Lecture notes: antibody mutations against a cytochrome c, trial by trial

The target is cytochrome c from the bacterium Polaribacter, possibly one domain of a longer protein. Cytochromes c carry electrons by means of a bound heme. The binder is an antibody Fv, with a heavy chain (HC) and a light chain (LC). Residues are numbered sequentially along each chain shown, not by an antibody scheme.

Target sequence: MNNYFKIIKKYVLFFIVLSLTSCLTNVEDEVEIDPCLDITFSVSVKPIIDAHCVQCHGNGGIYPNLTSYNLISLVAGKIKSEVVSREMPKEESLTQDQIDAIVCWVDSGALNN

Starting binder, both chains: VH: EVQLVQSGAEVKKPGASVKVSCKASGYTYKFQFDHWVRQAPGQGLEWMGRIVINNGDTNYAQKFQGRVTMTRDTSISTAYMELSRLRSDDTAVYYCARLGLAYWGQGTLVTVSS VL: QSVLTQPPSVSEAPRQRVTISCSGSSSNIEGQHVHWYQQLPGKAPKLLIYYNKKRPAGVSDRFSGSKSGTSASLAISGLQSEDEADYYCAAWDESLSAWVFGGGTKLTVL

Structure prediction before any mutation:
């Protein structure tokens, strides 16, 4: 991935110089910062789990308890795989934004932030 | 291109309040937070707090608890930080920041002098 | 009195390599990501490194970050006069429920 960006930048600069003699459509390379930087456990992830998961995954039920950071983080990878596959939650659906928030949080280390 | 544009510099007397605005433009996704960070002349960066843009919930650094109020107006993509009971050591440049602390406004100088 | 500790200044000759340390604790650097900011004179801070070692697009690969235990380091290779700036580390602190910064390091290229 990084090699492709370096190559593209080099040739885009070269084409800009040459376009004084020809018509080329300029393609802007957007500089993107990882949108996962905005995702936190406390504001982004915990509310999703509280609203959609703890009905079955809380209060001493028969399923894994997901009521606290320590309990949630222990199974963070499993939570990610289940929501990405849409196996969980069973009787409702998460929006893609909600799934993406969980994926961001897990992939950035499932930190207590 | 993401831009955070802040209101202009302010001169205040001790005991007054100041309200700084921060307008976001040029983005294609929703920010979760607006953060405020200040920098006294010749000093380092100091985080003041943040507001959750979606619902208005706030988290303030303990040093500013009781003096700072953060609000937002989502209809105009603008966040606000108000600091009350100003004193001379509140003289600083005040920054807003978004996407964690990735995008920064240009800063607003607030001078508190008698 | 910053929560994270940085040297106040570092200096090195052009084209050489410099490191800037950032020392924290178990409530911040050890369990949280470290981010680095460059602040040119009279400008707002600019994100230089995030998630300990990732570079935003447009940031030169002469800048690299690392983290070990309660400490983090920013390395700048191939020093240029344009690198003269103040550099700050930052992390979330779990015990304060707040962002914390280092005191800043002024880099001089001699």
């Amino acid at each position: 991935m990084n090699n492709y960006f370096k190559i593209i930048k080099k040739y885009v600069l070269f084409f800009i110089v040459l376009s004084l003699t020809s018509c080329l459509t300029n393609v802007e390379d957007e500089v993107e910062i990882d949108p996962c930087l905005d995702i936190t456990f406390s504001v982004s992830v915990k509310p999703i789990i509280d609203a959609h998961c703890v009905q079955c995954h809380g209060n001493g039920g028969i399923y894994p308890n997901l009521t606290s950071y320590n309990l949630i983080s222990l199974v963070a990878g499993k939570i990610k795989s289940e929501v990405v596959s849409r196996e969980m939650p069973k009787e409702e659906s998460l929006t893609q934004d909600q799934i993406d928030a969980i994926v961001c949080w897990v992939d950035s280390g499932a930190l207590n932030n | 291109e993401v831009q955070l544009v802040q209101s202009g510099a302010e001169v205040k007397k001790p005991g007054a309040s100041v309200k700084v605005s921060c307008k976001a433009s040029g983005y294609t996704y929703k920010f979760q937070f607006d953060h405020w960070v200040r920098q006294a002349p010749g000093q380092g960066l100091e985080w003041m707090g943040r507001i959750v843009i979606n619902n208005g919930d706030t988290n303030y650094a303990q040093k500013f608890q009781g003096r700072v109020t953060m609000t937002r107006d989502t209809s105009i993509s603008t966040a606000y930080m108000e600091l009350s009971r100003l004193r001379s050591d509140d003289t600083a440049v005040y920054y807003c920041a978004r996407l964690g602390l990735a995008y920064w406004g240009q800063g607003t100088l607030v001078t508190v002098s008698s | 009195q910053s929560v994270l500790t940085q040297p106040p200044s570092v200096s090195e000759a052009p084209r050489q390599r410099v490191t800037i340390s950032c020392s924290g604790s178990s409530s911040n650097i050890e369990g949280q990501h470290v981010h680095w900011y460059q602040q040119l004179p009279g400008k707002a801070p600019k994100l230089l490194i995030y998630y300990n070692k990732k570079r935003p697009a447009g940031v030169s690969d002469r800048f690299s970050g690392s983290k070990s235990g309660t400490s983090a380091s920013l390395a700048i290779s191939g020093l240029q006069s344009e690198d003269e700036a103040d550099y700050y580390c930052a992390a979330w602190d779990e015990s304060l429920s707040a962002w914390v910064f280092g005191g800043g390091t002024k880099l001089t290229v001699l």

The site has two parts. The first runs from Glu30 to Val43 of the target: an acidic loop (Glu30, Glu32, Asp34) that also carries the nonpolar Val31 and Ile33, then a helix with Pro35, Cys36, Leu37 and Asp38, then Thr40 and Val43. The second lies near the target's C-terminus, at Ser108, Leu111, Asn112 and Asn113. In the starting model, the HC covers mainly Ile33, Asp38 and Val43. The LC reaches Leu37 and the C-terminal part through Gln32, His33, Tyr51 and Trp92.

Every structure and every verdict on binding below was computed; nothing was measured. Each trial is compared with the incumbent, the best design up to that point, which at first is the starting binder.

Trial 1. The mutations were HC L99Y and LC K54N. HC Leu99, in CDR-H3, packed against target Ile33, Pro35, Leu37 and Asp38; LC Lys54, in CDR-L2, had no steady contact with the target. The pair was inferior by the score, and the incumbent stayed. Tyr99 kept Ile33, Pro35 and Asp38 and added Asp34, but gave up Leu37, while LC Asn54 still touched nothing steadily. Losing a nonpolar contact with Leu37 may have contributed, though the two mutations were not separated.

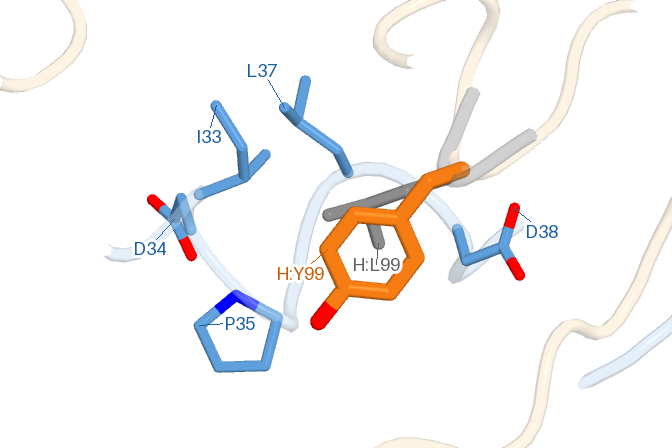
HC L99Y, with the old side chain in gray, the new one in orange and target residues Ile33, Asp34, Pro35, Leu37 and Asp38 in blue. In every panel, a dashed line is a polar contact in that particular model; only those that persist from model to model count as bonds in the text.

Trial 2. The mutation was HC G100F, next door in CDR-H3. Gly100 has no side chain, and its backbone hydrogen-bonded to target Asp38. Predicted affinity fell, so the incumbent stayed. The backbone bond survived and the new ring packed on Leu37, but LC Tyr51 exchanged its hydrogen bond to the backbone of Leu37 for one to Ser108. A likely reason is size: a large ring was added where there had been none, and its new contact did not pay for the disturbance.

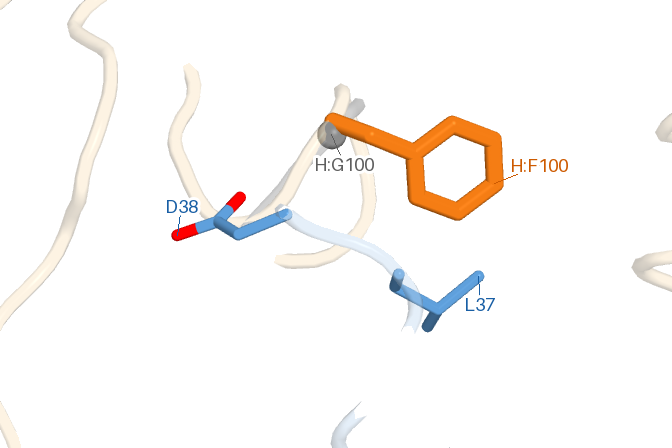
HC G100F, with the old binder laid onto the new pose, near target Leu37 and Asp38.

Trial 3. The mutations were HC F31Q and HC L99M. Phe31, in CDR-H1, only grazed target Asp38, whereas Leu99 made the broad nonpolar contact described in trial 1. Together they were predicted to diminish binding, and the incumbent was kept. The model gave no trustworthy placement for either new residue, so the contacts offer no explanation, and the loss cannot be assigned to one mutation.

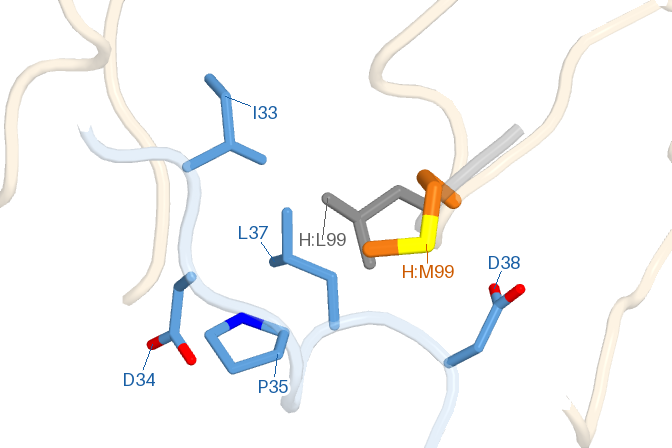
HC L99M and target residues Ile33, Asp34, Pro35, Leu37 and Asp38.

Trial 4. The mutations were HC L99V and LC E94D. Valine is a smaller nonpolar side chain than the leucine that lay against Ile33, Pro35, Leu37 and Asp38. LC Glu94, in CDR-L3, came only marginally near target Asn112, and aspartate keeps its charge on a shorter side chain. The combination was computed to be unfavorable and was not carried forward. Here too the modelled interface was too uncertain to read, and the pair leaves open which change did the harm.

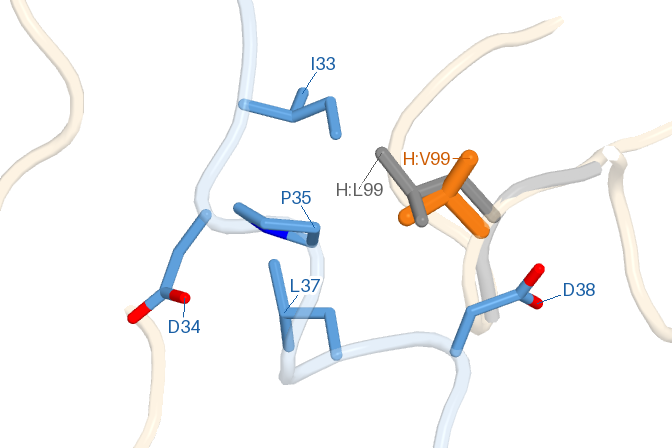
HC L99V and target residues Ile33, Asp34, Pro35, Leu37 and Asp38.

Trial 5. The mutations were HC F33W and HC L99Y. Phe33, in CDR-H1, packed on target Asp38, Thr40 and Val43, and Leu99 covered the neighboring stretch from Ile33 to Asp38. Predicted binding was reduced by a large margin, and the incumbent stood. With no reliable pose for the variant, its contacts cannot be listed. Both replacements are bulkier than the originals, so crowding is a possible cause, but not a demonstrated one.

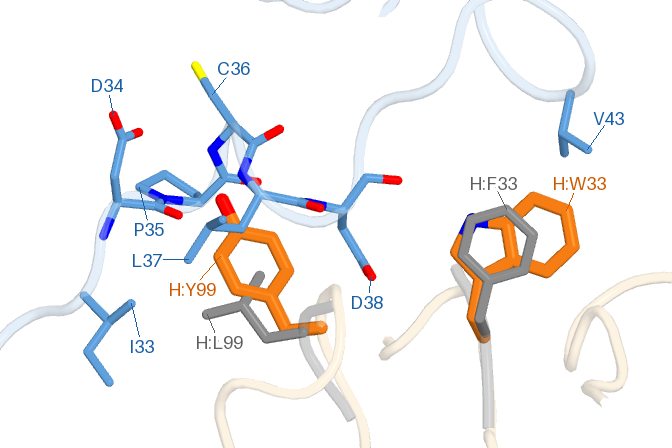
HC L99Y and HC F33W, with the variant laid onto the earlier design's pose, near target Ile33, Asp34, Pro35, Cys36, Leu37, Asp38 and Val43.

Trial 6. The mutations were HC Y103V and LC Y50P. HC Tyr103, at the end of CDR-H3, packed on target Ile33; LC Tyr50, a framework residue, packed on target Asp34 and Leu37. Predicted affinity fell sharply, leaving the incumbent in place. The new residues could not be placed with confidence. Two aromatic rings that touched the target were removed at once, which may explain the size of the drop, but not which ring mattered more.

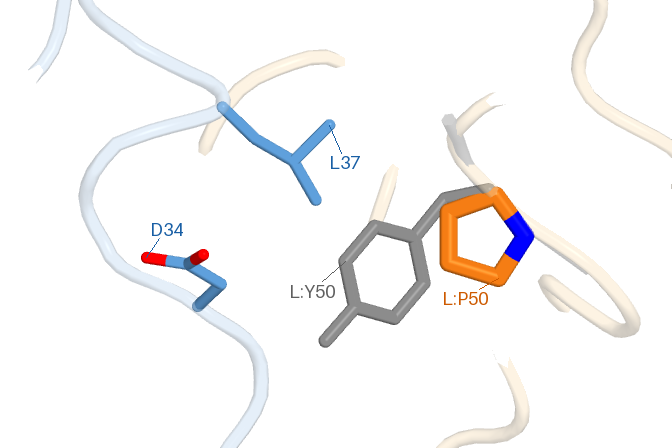
LC Y50P, with the variant laid onto the earlier design's pose, near target Asp34 and Leu37.

Trial 7. The mutation was HC Y103Q, which replaces the ring against target Ile33 with a polar, uncharged side chain. Predicted binding was essentially unchanged, and the incumbent was retained. Gln103 still packed on Ile33. Elsewhere, Phe33 lost Asp38, Leu99 lost Pro35, and the backbone of Gly100 lost its hydrogen bond to Asp38. Those losses would suggest a weaker design, so the contacts do not account for the tie.

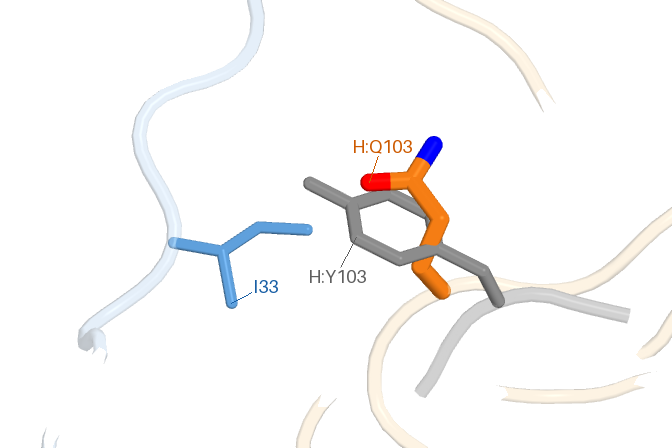
HC Y103Q and target residue Ile33.

Trial 8. The mutation was HC L99G. It removes the whole side chain that packed on target Ile33, Pro35, Leu37 and Asp38. The variant was superior by the score and became the new incumbent. Gly99 came only marginally near Leu37 and Asp38, and HC Glu1 now sat close to target Glu30, a pairing of like charges that should not help. The listed contacts therefore do not explain the gain. It may be that the leucine's packing was worth less than it appeared.

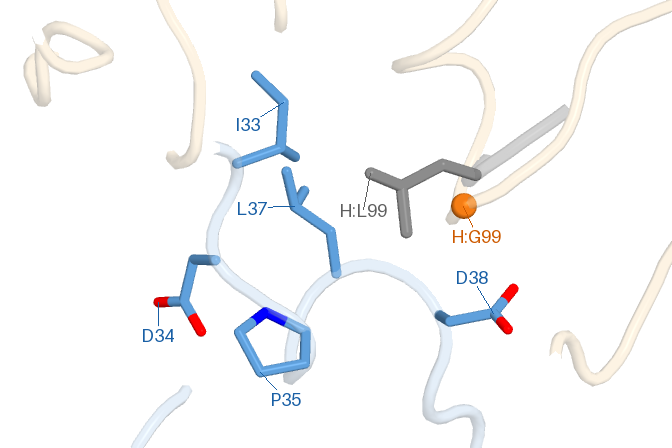
HC L99G and target residues Ile33, Asp34, Pro35, Leu37 and Asp38.

Trial 9. The mutation was LC E94D, this time alone and on the Gly99 background. Glu94 still lay at the edge of the interface, near target Asn112. The change was predicted to diminish binding, and the incumbent stayed. Asp94 kept the same marginal position. LC Tyr50 gained a hydrogen bond to target Asp34, but LC Trp92 lost its packing on Asn113. Charge was conserved, so the shorter side chain is the likelier cause, perhaps through its effect on nearby Trp92.

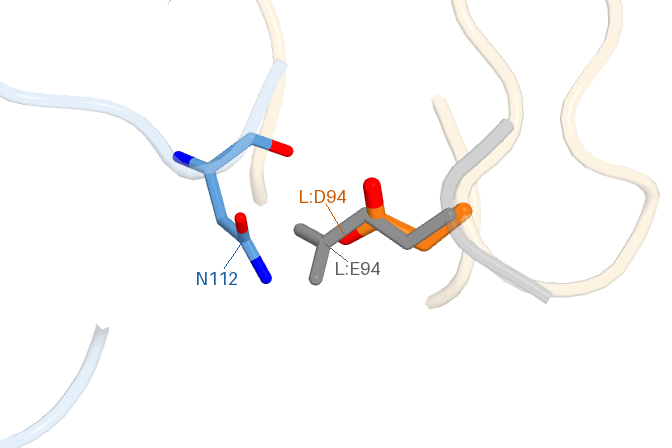
LC E94D and target residue Asn112.

Trial 10. The mutation was HC F33Q. In the incumbent, Phe33 packed on target Thr40 and Val43. The change was computed to be favorable, and Gln33 was carried forward. Its side chain hydrogen-bonded to the backbone of Asp38 and still packed on Val43. This came despite losses elsewhere: Tyr29 from Pro35, Gln32's packing on Asp38, and the backbone hydrogen bond from Gly100 to Asp38. The likely reason is polarity, since glutamine can form a hydrogen bond here that phenylalanine's side chain cannot.

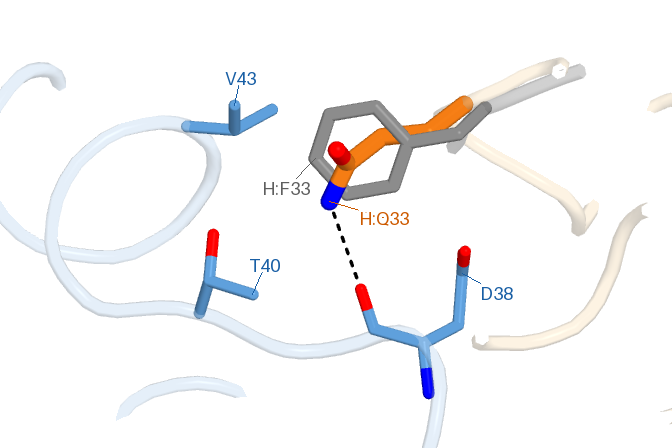
HC F33Q and target residues Asp38, Thr40 and Val43.

Trial 11. The mutation was LC G31D, in CDR-L1. Gly31 made only slight contact with target Leu111. Predicted binding was about the same, so the incumbent was kept. Asp31 approached Leu111 no more closely than glycine had, while HC Tyr103 gained a hydrogen bond to the backbone of target Ile33. A new charge at the rim, facing a nonpolar neighbor, probably had little to act on.

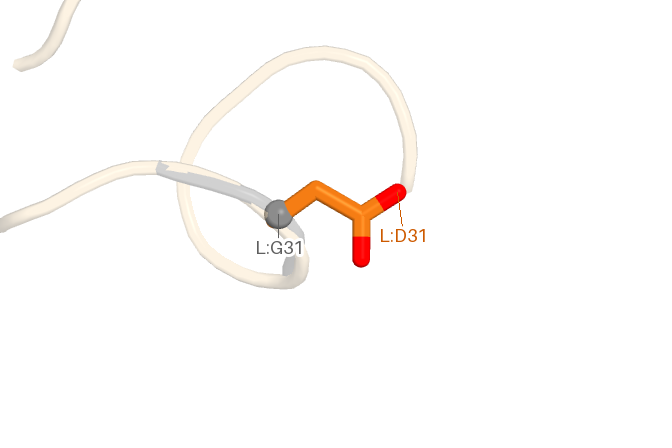
LC G31D, with no target residue close enough to be drawn.

Trial 12. The mutation was HC Y103Q again, now in a binder carrying Gly99 and Gln33. Tyr103 packed on target Ile33, as before. This time the variant was inferior by the score, and the incumbent stayed. Gln103 kept Ile33, and Phe31 newly packed on Ile39, Ser44 and Ile48, but Gln32 lost its backbone hydrogen bond to Asp38 and its side-chain bond to Ser44. Those two lost bonds may explain the fall. The same mutation made no difference in trial 7, so its effect depends on the surrounding design.

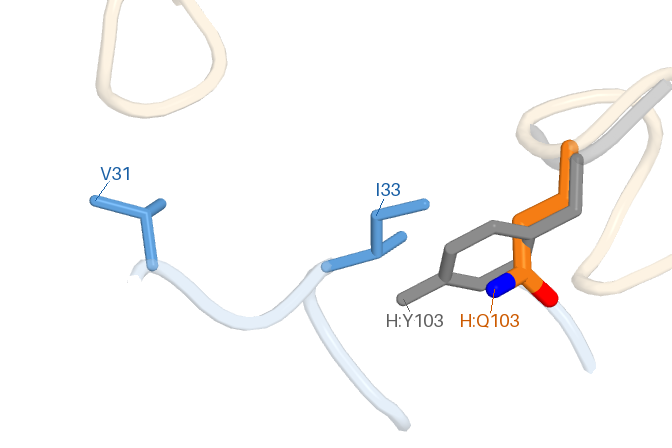
HC Y103Q and target residues Val31 and Ile33.

Trial 13. The mutation was HC V52L, in CDR-H2, where Val52 packed on target Val43. Predicted affinity fell, and valine was retained. Leu52 held the same contact, but Gln32 lost its hydrogen bond to Ser44. Both side chains are nonpolar, so the difference is one of size, and the larger one may have shifted its surroundings slightly.

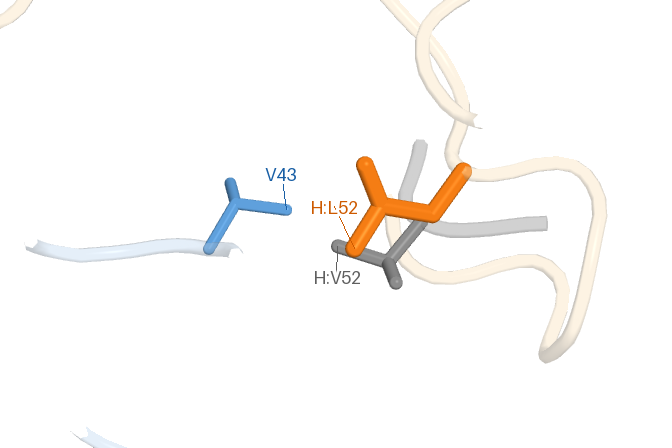
HC V52L and target residue Val43.

Trial 14. The mutation was HC Y103R, placing a positive charge beside the target's acidic loop, where Tyr103 had packed on Ile33. Predicted binding was reduced, and the incumbent stood. Arg103 still packed on Ile33 and hydrogen-bonded to the backbone of Val31; Tyr29 gained Pro35, and Phe31 gained Ile39 and Ser44. Against this, Gln32 again lost its bonds to Asp38 and Ser44. The opposite charge apparently did not make up for losing the tyrosine and those bonds.

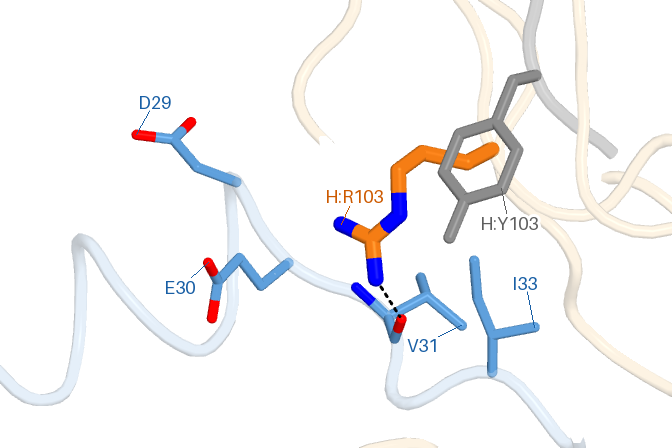
HC Y103R and target residues Asp29, Glu30, Val31 and Ile33.

Trial 15. The mutation was HC Y103K, the other common positive side chain at the same place against Ile33. It too was predicted to diminish binding, and was not adopted. Lys103 packed on Ile33 and hydrogen-bonded to the backbone of Val31, but the binder as a whole settled in a shifted position. Phe31 moved onto Ile39, Ser44 and Ile48, and Gln32 lost Asp38 and Ser44 once more. As with arginine, a favorable charge seems not to have been enough.

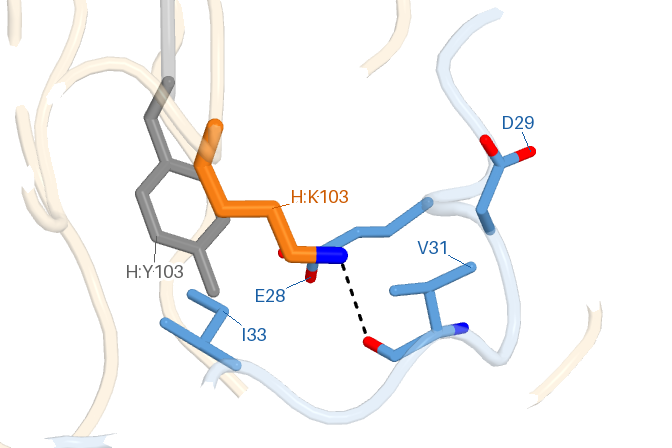
HC Y103K and target residues Glu28, Asp29, Val31 and Ile33.

Trial 16. The mutations were HC D34E and HC A102G. HC Asp34, in CDR-H1, had no steady contact with the target; Ala102, in CDR-H3, packed on target Ile33. The pair was predicted to boost binding and became the incumbent. HC Glu34 still touched nothing steadily, and Gly102 barely reached Ile33. Around them, HC Tyr103 hydrogen-bonded to the backbone of Ile33, LC Leu47 packed on Ile33, and LC Tyr50 hydrogen-bonded to target Asp34. Removing the small alanine side chain may have let its neighbors settle closer, but the two mutations were never tested apart.

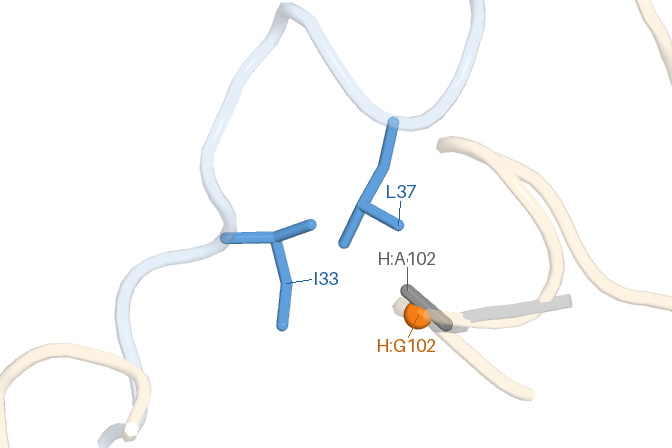
HC A102G and target residues Ile33 and Leu37.

The last incumbent is the best design overall. It carries HC L99G, F33Q, D34E and A102G, with the LC unchanged, and is predicted to bind far better than the starting binder.

Final binder, both chains: VH: EVQLVQSGAEVKKPGASVKVSCKASGYTYKFQQEHWVRQAPGQGLEWMGRIVINNGDTNYAQKFQGRVTMTRDTSISTAYMELSRLRSDDTAVYYCARGGLGYWGQGTLVTVSS VL: QSVLTQPPSVSEAPRQRVTISCSGSSSNIEGQHVHWYQQLPGKAPKLLIYYNKKRPAGVSDRFSGSKSGTSASLAISGLQSEDEADYYCAAWDESLSAWVFGGGTKLTVL

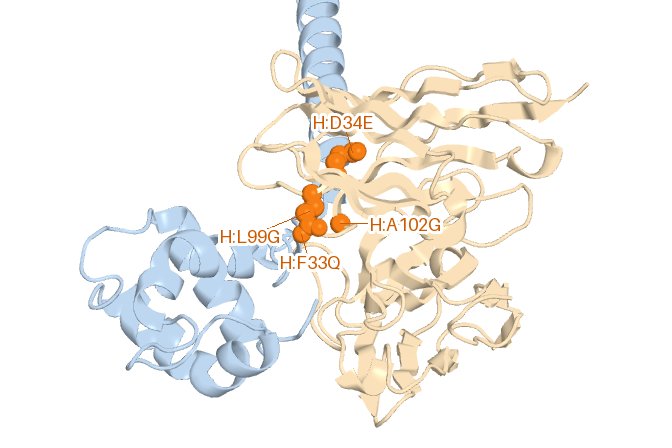
The whole final complex, with the target in pale blue, the binder in pale orange and the side chains that differ from the start as orange spheres.

What does this target want from a binder? Around target Asp38, the predictions favor polar groups in CDR-H1. HC Gln33 hydrogen-bonds to Asp38 and Thr40 while packing on Val43, and the backbone of Gln32 also bonds to Asp38. Tryptophan at 33 appeared only in a pair that did far worse, so the case against it is suggestive. Beside Val43, valine at HC 52 is preferred to leucine.

At Ile33, the predictions favor keeping tyrosine at HC 103, where it can both pack and hydrogen-bond to the backbone. Glutamine, arginine and lysine all did worse there in the later background, although glutamine had been neutral in the starting one. Acidic surroundings alone are thus a poor argument for adding a positive charge.

In CDR-H3, small residues did well. Glycine at HC 99 beat leucine, while tyrosine, methionine and valine there were tested only alongside other mutations. Phenylalanine at HC 100 was unfavorable, and glycine at HC 102 is supported only together with glutamate at HC 34.

On the LC, aromatic Tyr50 and Tyr51 serve Asp34, Leu37 and Ser108, polar Gln32 and His33 bond to the backbone of Asn112 and Ser108, and Trp92 packs on Asn113. Most of these were never varied, so their value is read from the model alone. The predictions favor keeping glutamate at LC 94 and give no reason to add a charge at LC 31. The wider lesson is to avoid judging a mutation by its contact count: removing a well-packed leucine was predicted to help, and several variants that gained contacts were predicted to bind less well.